Target, the Actinobacteria/chloroflexi VLRF1 release factor domain-containing protein from Chloroflexota: MLVSSRRRLDRLKVLRLLDALEATSGSATSLYMPPGVPVPEIEKTLDIASVGEEVLTDVYKWVSRSTTGAVLFWGEQGKYLVLPPFPITEKLFCSGYDVEPLRSLLQREYVVGLILLRLGAYAIGVFRGEKLLSSKVGTGHIHSRHRKGGSSQRRFERGREKQVESFFGRVCSRVRERLEPYLGQLDYVVYGGERYTLLAFRKQCEFLGAIDDRTLRSSVNVREPRQATLEAAIGQVWSSEVIQWQV

Starting design, a 64-residue minibinder: MKREEKKKIYMALQELRKEINKKGGFVSDYEDFYDEVYDAVDNGTLEAKELLRLVKKAIEELKK

The predicted pose of the binder on its target:
């Protein structure tokens, strides 16, 4: 049974992997699969590549789960499945280690909006590639949950809900301010922060409808939205999940 | 769990993902359930038949 490893690699490490694969000789196949390819179609594609039965269920799992699609490099010198940071747009079946479509994706100067949010703090950025173009960071006061009993708890919670609503209104205003000037250039938007807070915010902020069509399902893992974490988070956005099987 | 059983569950999960996406990500309990099913398949904690039934039930609930 082939053993696989799973690693999250930053953009430069993936580019180095591609350089190494391109330099090898030997029999190989490269498969590019857009997001949302149905499992039966994935199976058909893998049959053509002669991917061994022992790894099929892992490949089905990873490819079907991926929101950006996948690239399979399958050959004697290396067996890799790469889940890229941005969507694969074209299904390709290539002889050898054909790394150029993935290299091009990783080198493209995508304009990315990044919205980091937790209750009481936000950070908003627009990047070209990994270069920050514009940012806004801020906080808001939200009472912690202190309570002693029934009716007092209800009034406290209603007051807190108003603070949250007001905070989301301010965040929505800041998101519009920073992203609206870039709507014509913006390729993707990525969210980060606390999941339930993000969902509640997205329900309240009508402007986000203008960017829904380019919002990625992936998110970045951030606890504290601040300037430094915003600038660091773009590296997570550009990272790939890489599954490797031993040869 | 057998490979064919896993394949059926992954196909159902793709359908569930489509229904979740139609709701614009506003169905956090279904997002959690989606991830938990993948974990259950990996760990073998429930029978394939039961997992598939639960996924199909979730799909029906979202379509309402």
């Amino acid at each position: 049974m082939l053993v696989s490893s799973r690693r999250r690699l930053d953009r430069l490490k993936v580019l180095r992997l591609l350089d190494a694969l391109e330099a090898t000789s030997g029999s190989a196949t490269s498969l590019y699969m857009p997001p949302g390819v149905p499992v039966p179609e994935i199976e058909k594609t893998l049959d053509i590549a002669s991917v061994g039965e022992e790894v099929l269920t892992d490949v089905y799992k990873w490819v079907s789960r991926s929101t950006t699609g996948a690239v399979l490099f399958w050959g004697e010198q290396g067996k890799y499945l790469v889940l890229p940071p941005f969507p694969i747009t074209e299904k390709l079946f290539c002889s050898g280690y054909d790394v150029e479509p993935l290299r091009s994706l990783l080198q493209r100067e995508y304009v990315v909006g990044l919205i980091l949010l937790r209750l009481g703090a936000y950070a908003i950025g627009v990047f070209r590639g990994e270069k920050l173009l514009s940012s806004k960071v801020g906080t808001g006061h939200i009472h912690s949950r202190h309570r002693k009993g029934g009716s007092s708890q209800r009034r406290f919670e209603r007051g807190r809900e108003k603070q949250v609503e007001s905070f989301f209104g301010r965040v929505c205003s800041r998101v519009r301010e920073r992203l609206e000037p870039y709507l014509g250039q913006l390729d993707y938007v990525v969210y980060g922060g606390e999941r339930y807070t993000l969902l509640a915010f997205r329900k309240q902020c009508e402007f986000l409808g203008a960017i829904d069509d380019r919002t990625l399902r992936s998110s970045v893992n951030v606890r504290e939205p601040r300037q430094a974490t915003l600038e660091a988070a773009i590296g997570q956005v550009w990272s790939s999940e890489v599954i490797q099987w031993q040869v | 769990m057998k490979r064919e059983e896993k394949k059926k569950i992954y196909m159902a999960l793709q359908e569930l993902r489509k229904e979740i996406n139609k709701k614009g990500g506003f169905v956090s309990d279904y997002e959690d359930f989606y991830d938990e099913v993948y974990d259950a398949v990996d760990n073998g904690t429930l029978e394939a038949k039961e997992l598939l039934r639960l996924v199909k039930k979730a799909i029906e609930e979202l379509k309402k």

The site combined exposed hydrophobic groups with many charges. The binder's first helix lay against target Val39, Pro40, Thr57 and Tyr60, beside the acidic Glu43 and Glu53. The following loop reached target Arg202, and the second helix formed salt bridges with target Lys61, Arg65 and Arg195. Every structure and outcome here was computed, and none was measured.

## Mutant 1

p.Asn21Tyr + p.Gly24Trp ranked worse than the starting design, which remained the baseline, the best design so far. Binder Tyr21 gained a contact with target Arg217, but Trp24 found no steady partner where glycine had grazed target Arg202. The loop may have needed glycine's flexibility, though the contacts did not settle the cause.

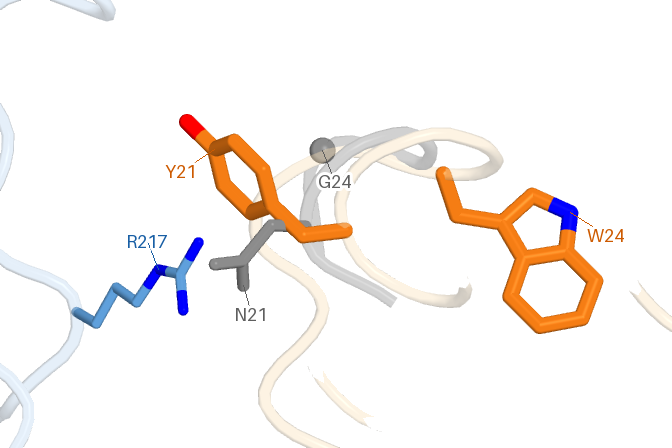
p.Asn21Tyr + p.Gly24Trp near target Arg217, with old side chains gray, new ones orange and target residues blue. Here and below, any dashes link polar atoms that lie close in one sampled model; the text counts only contacts that most of the models share.

## Mutant 2

p.Met11Glu + p.Asp42Glu underperformed badly in silico. Binder Met11 had covered target Val39 and Pro40, and binder Asp42 had paired with target Lys61. The mutant could not be placed reliably. A charge against that nonpolar patch was a plausible cost, but lengthening the acid at position 42 may also have mattered.

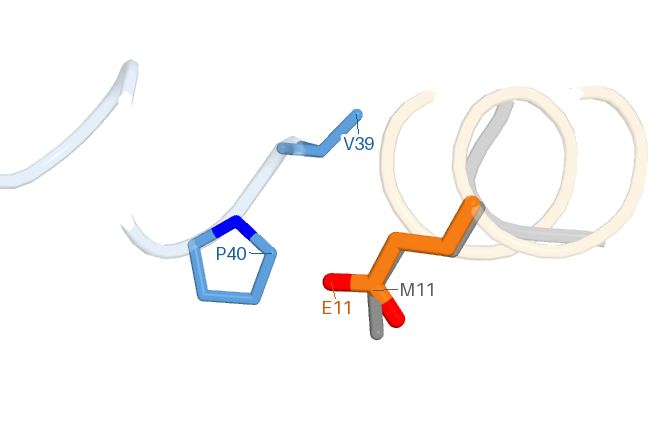
p.Met11Glu beside target Val39 and Pro40.

## Mutant 3

With p.Tyr10Asp + p.Ser28Tyr, the design ranked far worse. Binder Tyr10 had rested against target Tyr60 and Lys61, while the backbone of binder Ser28 had hydrogen-bonded to target Arg195. No dependable pose emerged. Aspartate probably could not replace the ring's broad surface, although neither substitution was tested alone.

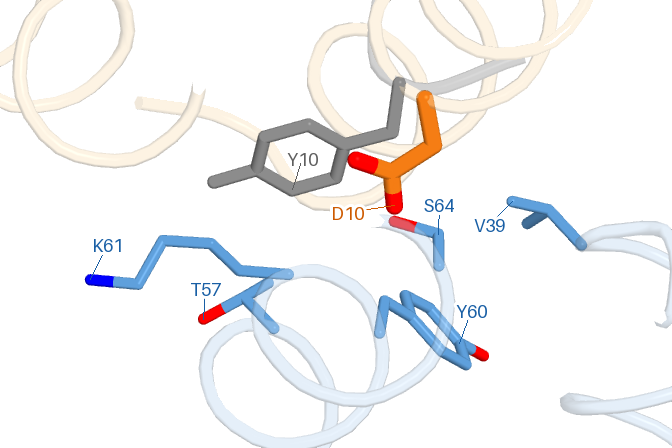
p.Tyr10Asp laid onto the earlier design's pose, near target Thr57, Tyr60 and Lys61.

## Mutant 4

p.Arg17Gln + p.Asp32Thr improved the modelled interface greatly and became the baseline. Binder Arg17, in the first helix, had sat close to the like charge of target Arg217. Neutral Gln17 instead hydrogen-bonded to the target backbone at Ser64 and Arg65. Binder Gly24 and Phe26 now engaged target Arg217, and binder Val27 met target Thr67. Relieving the repulsion plausibly let the loop settle, though Thr32, which gave up a salt bridge to target Arg195, may have contributed too.

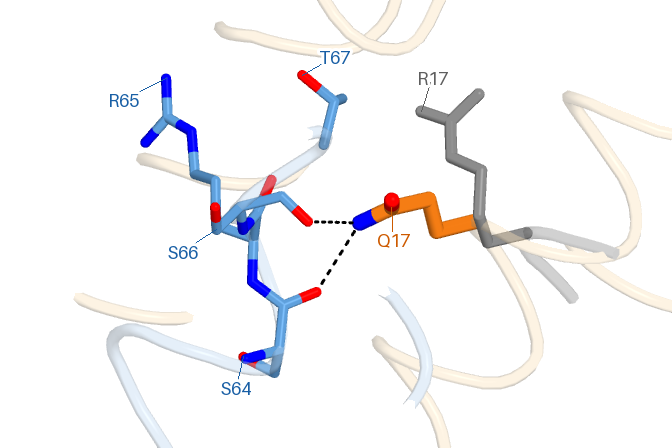
p.Arg17Gln with target Ser64, Arg65, Ser66 and Thr67.

## Mutant 5

p.Val27Gln + p.Glu31Gln ranked far worse than the new baseline. Binder Val27, at the start of the second helix, had touched target Thr67 and shared a main-chain hydrogen bond with target Arg217. Gln27 kept neither, the pose shifted, and binder Gly24 also let go of that arginine. Binder position 31 made only glancing contact before and after, so position 27 seemed the likelier cause.

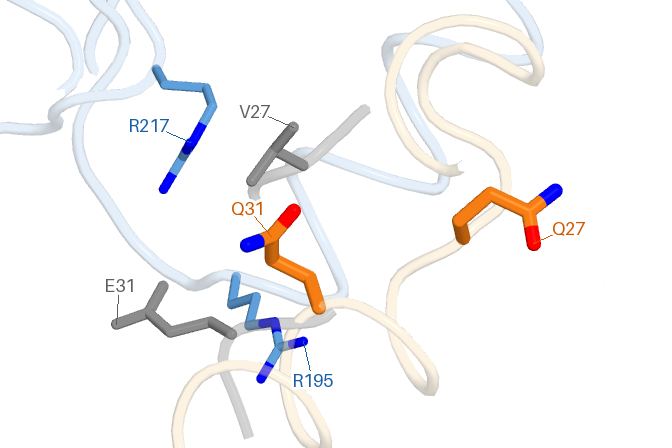
p.Val27Gln + p.Glu31Gln near target Arg195 and Arg217, with the old binder laid onto the new pose.

## Mutant 6

p.Lys8Glu + p.Glu31Lys outperformed the baseline in silico, and both substitutions were carried forward. Neither new side chain held a steady target contact, and binder Glu31 had only brushed target Arg65. Elsewhere, binder Asp29 gained a salt bridge to target Arg195, while binder Ser28 and Tyr38 lost some contact. The benefit was presumably indirect, and the contacts did not clearly explain it.

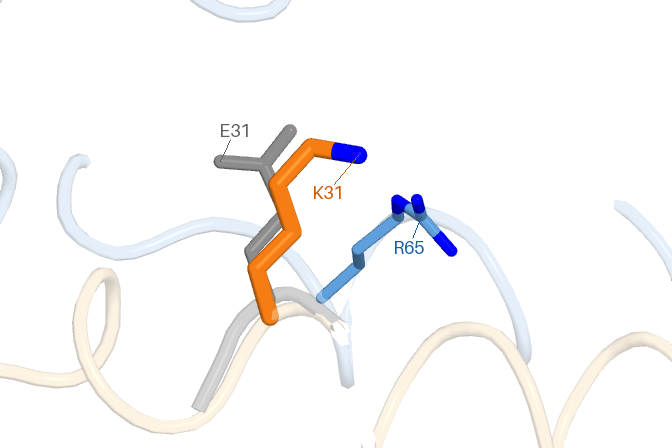
p.Glu31Lys beside target Arg65.

## Mutant 7

For p.Glu4Asp + p.Tyr10Asp, the ranking was far worse. The first substitution kept a negative charge at a position near target Glu43, and the second again removed the ring lying against target Tyr60 and Lys61. As in mutant 3, no credible complex was predicted, which cast suspicion on the shared binder Asp10.

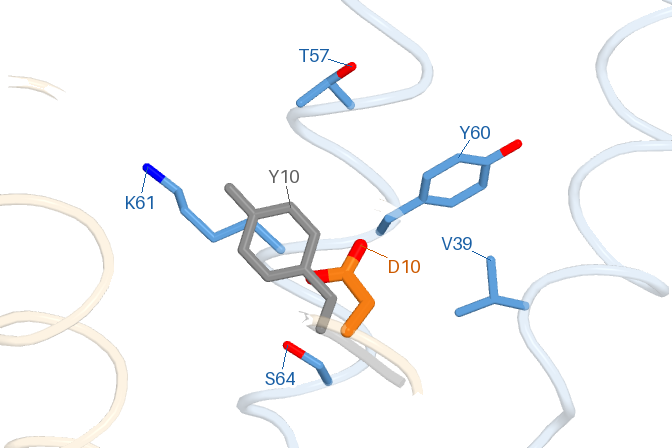
p.Tyr10Asp superimposed on the earlier design's pose, with target Val39, Tyr60 and Lys61.

## Mutant 8

p.Tyr10Glu + p.Val27Ala also underperformed heavily in silico, leaving the binder's placement uncertain. A longer acid apparently replaced the ring against target Tyr60 and Lys61 no better than aspartate had. Trimming binder Val27, which had contacted target Thr67, could have added to the loss.

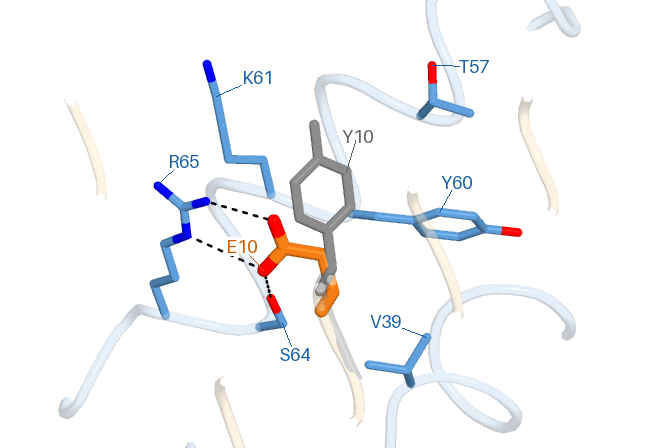
p.Tyr10Glu among target Thr57, Tyr60, Lys61 and Ser64.

## Mutant 9

With p.Gly25Glu + p.Phe26Leu, the modelled interface deteriorated sharply. In the binder loop, Phe26 had nestled among target Tyr191, Arg202, Thr215 and Arg217, whereas Leu26 reached only target Lys203 in a shifted pose. Binder Glu25 gained a salt bridge to target Arg202, which apparently could not repay the lost aromatic packing and the broken hydrogen bonds from binder Gln17 and Gly24.

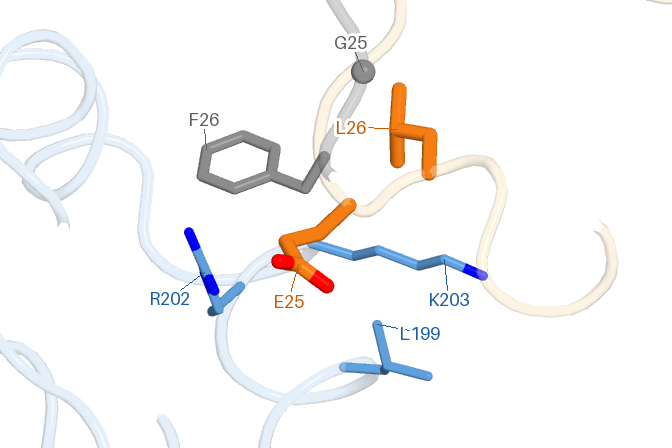
p.Gly25Glu + p.Phe26Leu near target Leu199, Arg202 and Lys203, with the old binder laid onto the new pose.

## Mutant 10

p.Arg3Thr + p.Lys7Phe ranked far worse. Binder Thr3 still touched target Glu53, as arginine had. Binder Lys7 had lain along target Val39 and Tyr60 while pairing with Glu43; Phe7 contacted target Leu56, Thr57 and Tyr60 but offered no charge. Losing that salt bridge, along with binder Met11's contact with target Pro40, may have outweighed the new packing.

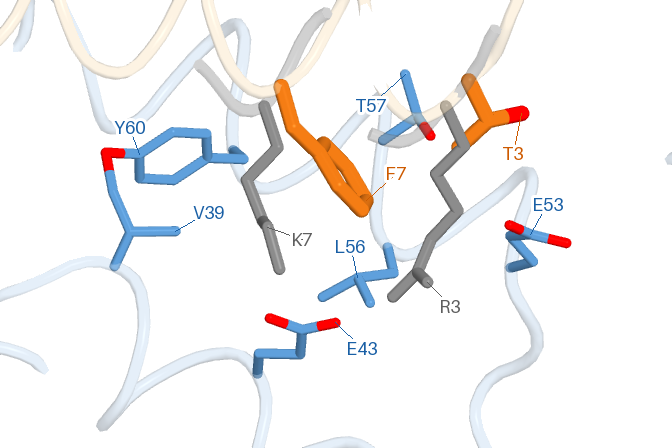
p.Arg3Thr + p.Lys7Phe with target Glu43, Glu53, Leu56 and Tyr60.

## Mutant 11

p.Phe26Asp + p.Val27Leu underperformed by a wide margin in silico. Binder Asp26 traded the ring's packing for a salt bridge to target Arg202. Binder Leu27 leaned on target Arg217 but lacked valine's main-chain hydrogen bond to it. As in mutant 9, a new charge pair seemed a poor exchange for a closely seated loop.

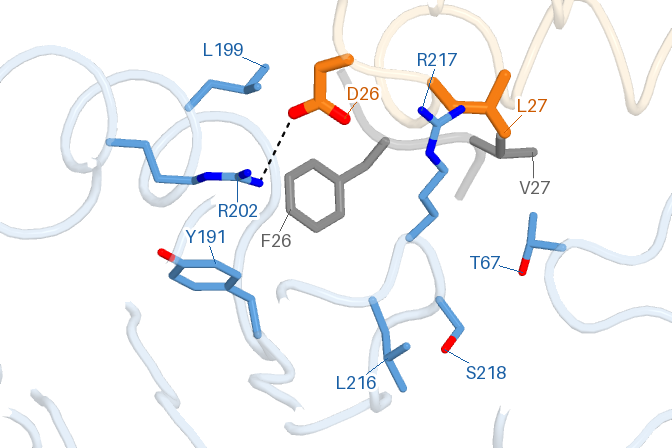
p.Phe26Asp + p.Val27Leu among target Thr67, Tyr191, Arg202 and Arg217.

## Mutant 12

The pair p.Met11Phe + p.Ser28Asn ranked far worse. Binder Phe11 kept the contacts with target Val39 and Pro40 and added Pro38. Binder Ser28 had hydrogen-bonded to both the side chain and backbone of target Ser219; Asn28 lost the backbone bond while touching target Ser218. The bridge from binder Asp29 to target Arg195 also disappeared. These polar losses may have dominated, though a cost from the bulkier Phe11 could not be excluded.

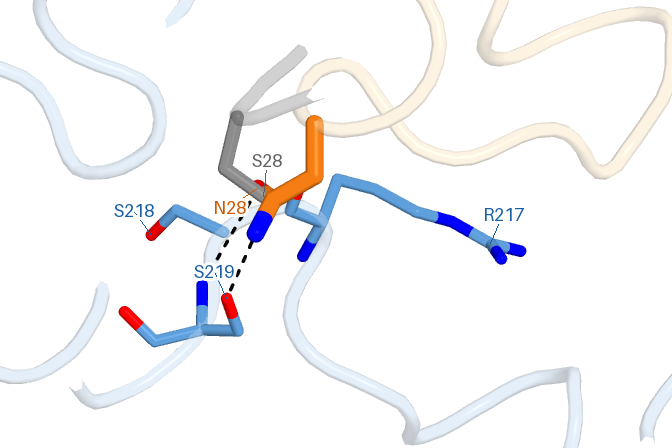
p.Ser28Asn beside target Arg217, Ser218 and Ser219.

## Mutant 13

p.Gly25Phe + p.Val27Asp made the modelled interface deteriorate greatly. Binder Asp27 stayed against target Thr67 and Arg217, but the main-chain bond to that arginine was gone and no salt bridge replaced it. The backbone of binder Phe25 bonded to the arginine in place of Gly24, suggesting a less favorable arrangement of the loop.

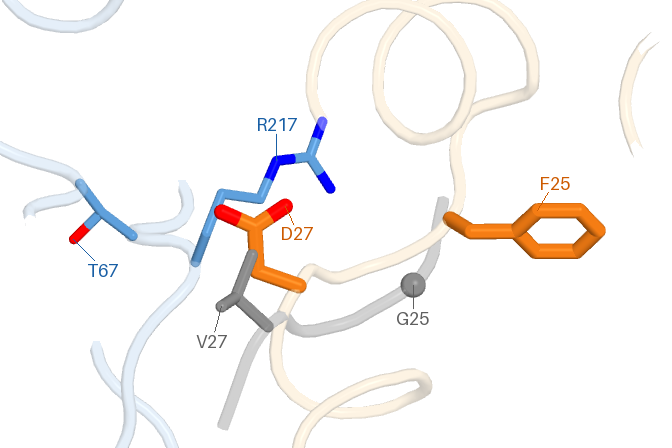
p.Gly25Phe + p.Val27Asp with target Thr67 and Arg217.

## Mutant 14

p.Tyr10Trp + p.Tyr38Glu ranked far worse and yielded no trustworthy pose. Both binder tyrosines had contacted target Lys61, and Tyr38, on the second helix, had also hydrogen-bonded to target Ser64 and the Arg65 backbone. Tryptophan may have been too large, or glutamate a poor substitute for a ring, and the two effects could not be separated.

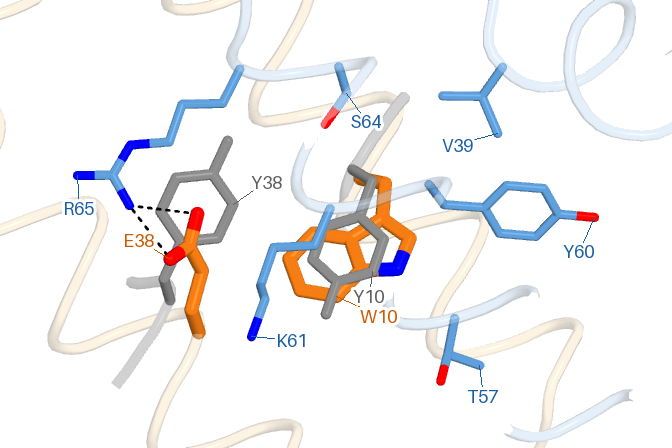
p.Tyr10Trp + p.Tyr38Glu around target Tyr60, Lys61, Ser64 and Arg65.

## Mutant 15

In silico, p.Phe26Tyr + p.Asp29Lys underperformed the baseline. Binder Tyr26 lay against target Leu199 instead of phenylalanine's partners, perhaps because the hydroxyl did not fit among them. Binder Lys29 lost all of aspartate's contacts with target Arg195, as expected for a charge reversal facing arginine.

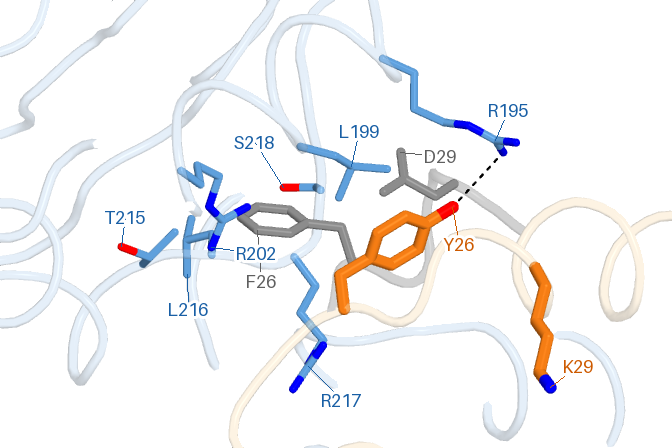
p.Phe26Tyr + p.Asp29Lys near target Arg195, Leu199, Arg202 and Arg217.

## Mutant 16

p.Gln17Tyr + p.Ser28Lys ranked far worse, with no reliable placement on the target. Binder Gln17 had hydrogen-bonded to the target backbone at Ser64 and Ser66, and binder Ser28 to target Ser219. Larger side chains probably could not reproduce these close polar contacts, and lysine also brought positive charge toward a basic surface.

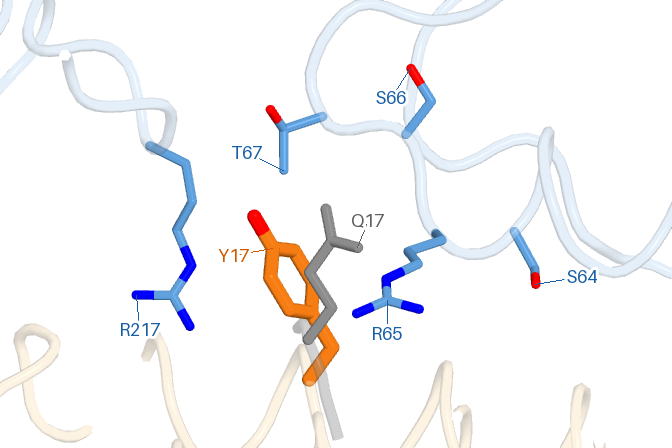
p.Gln17Tyr beside target Ser64, Ser66, Thr67 and Arg217.

## Mutant 17

With p.Met11Glu + p.Ala40Gly, the modelled interface deteriorated. Binder Glu11 still reached target Val39 but lost Pro40, and binder Asp29 disengaged from target Arg195. Binder position 40 had no steady contact either way, though glycine may have loosened the second helix. Unlike mutant 2, this one kept a pose, so Glu11 did not abolish the predicted complex in this background.

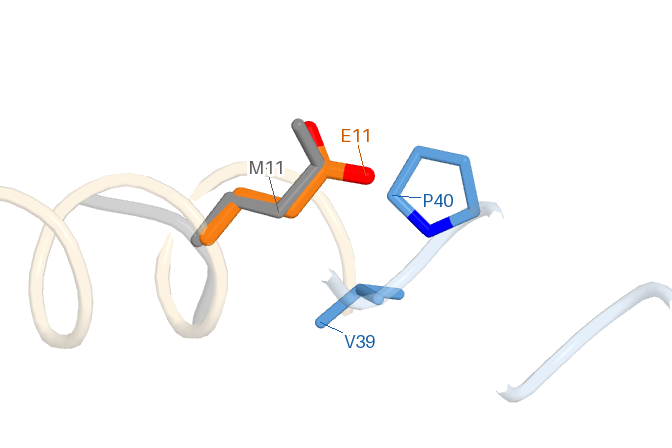
p.Met11Glu next to target Val39 and Pro40.

## Mutant 18

p.Arg3Tyr + p.Glu47Pro ranked better, and both substitutions were kept. In the baseline, binder Arg3 had touched only target Glu53. Tyr3 fitted among target Glu43, Ile48, Glu53, Leu56, Thr57 and Tyr60, hydrogen-bonding to Glu43 and Tyr60. Binder Lys7, Tyr10 and Gln14 gained contacts, while binder Val27 left target Thr67 and binder Tyr38 left target Arg65. A ring with a polar tip plausibly suited this mixed pocket, although Pro47, in a binder loop with no steady target contact, could have helped indirectly.

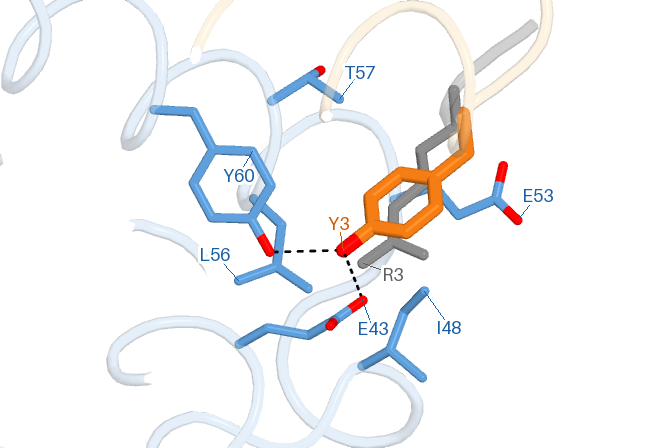
p.Arg3Tyr among target Glu43, Ile48, Glu53, Leu56, Thr57 and Tyr60.

## What the predictions favored

Mutant 18 was the best design overall and ranked far better than the start, with a confidently predicted interface. It carried p.Arg3Tyr + p.Lys8Glu + p.Arg17Gln + p.Glu31Lys + p.Asp32Thr + p.Glu47Pro.

Final sequence: MKYEEKKEIYMALQELQKEINKKGGFVSDYKTFYDEVYDAVDNGTLPAKELLRLVKKAIEELKK

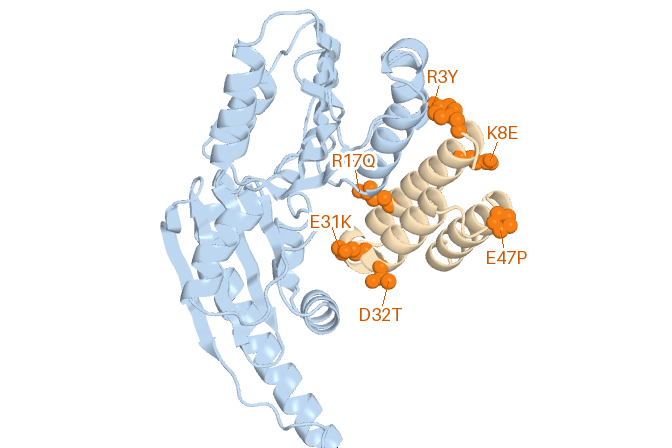
The final complex, with the target pale blue, the binder pale orange and side chains that differ from the start as orange spheres.

Because substitutions came in pairs, preferences at single positions remained inferences. On the binder's first helix, the predictions favored tyrosines at positions 3 and 10 against target Tyr60, lysine at 7 for target Glu43, and methionine at 11 over target Val39 and Pro40. Neutral glutamines at 14 and 17 supplied hydrogen bonds to the target backbone.

Around the binder loop, they favored glycines at 24 and 25, phenylalanine at 26, valine at 27 and a small hydroxyl at 28, an arrangement that held the binder's main chain against target Arg217. Along the second helix, binder Tyr38 contacted target Lys61 and Ser64, and binder Asp29, Asp35 and Asp42 paired with target Arg195, Arg65 and Lys61, respectively.

The predictions argued against acids at binder positions 10, 11 and 38, positive charge at 17 or 29, and extra bulk at 28. They also consistently disfavored loop changes that displaced binder Phe26 or broke the backbone bonds to target Arg217, even when a new salt bridge came in return.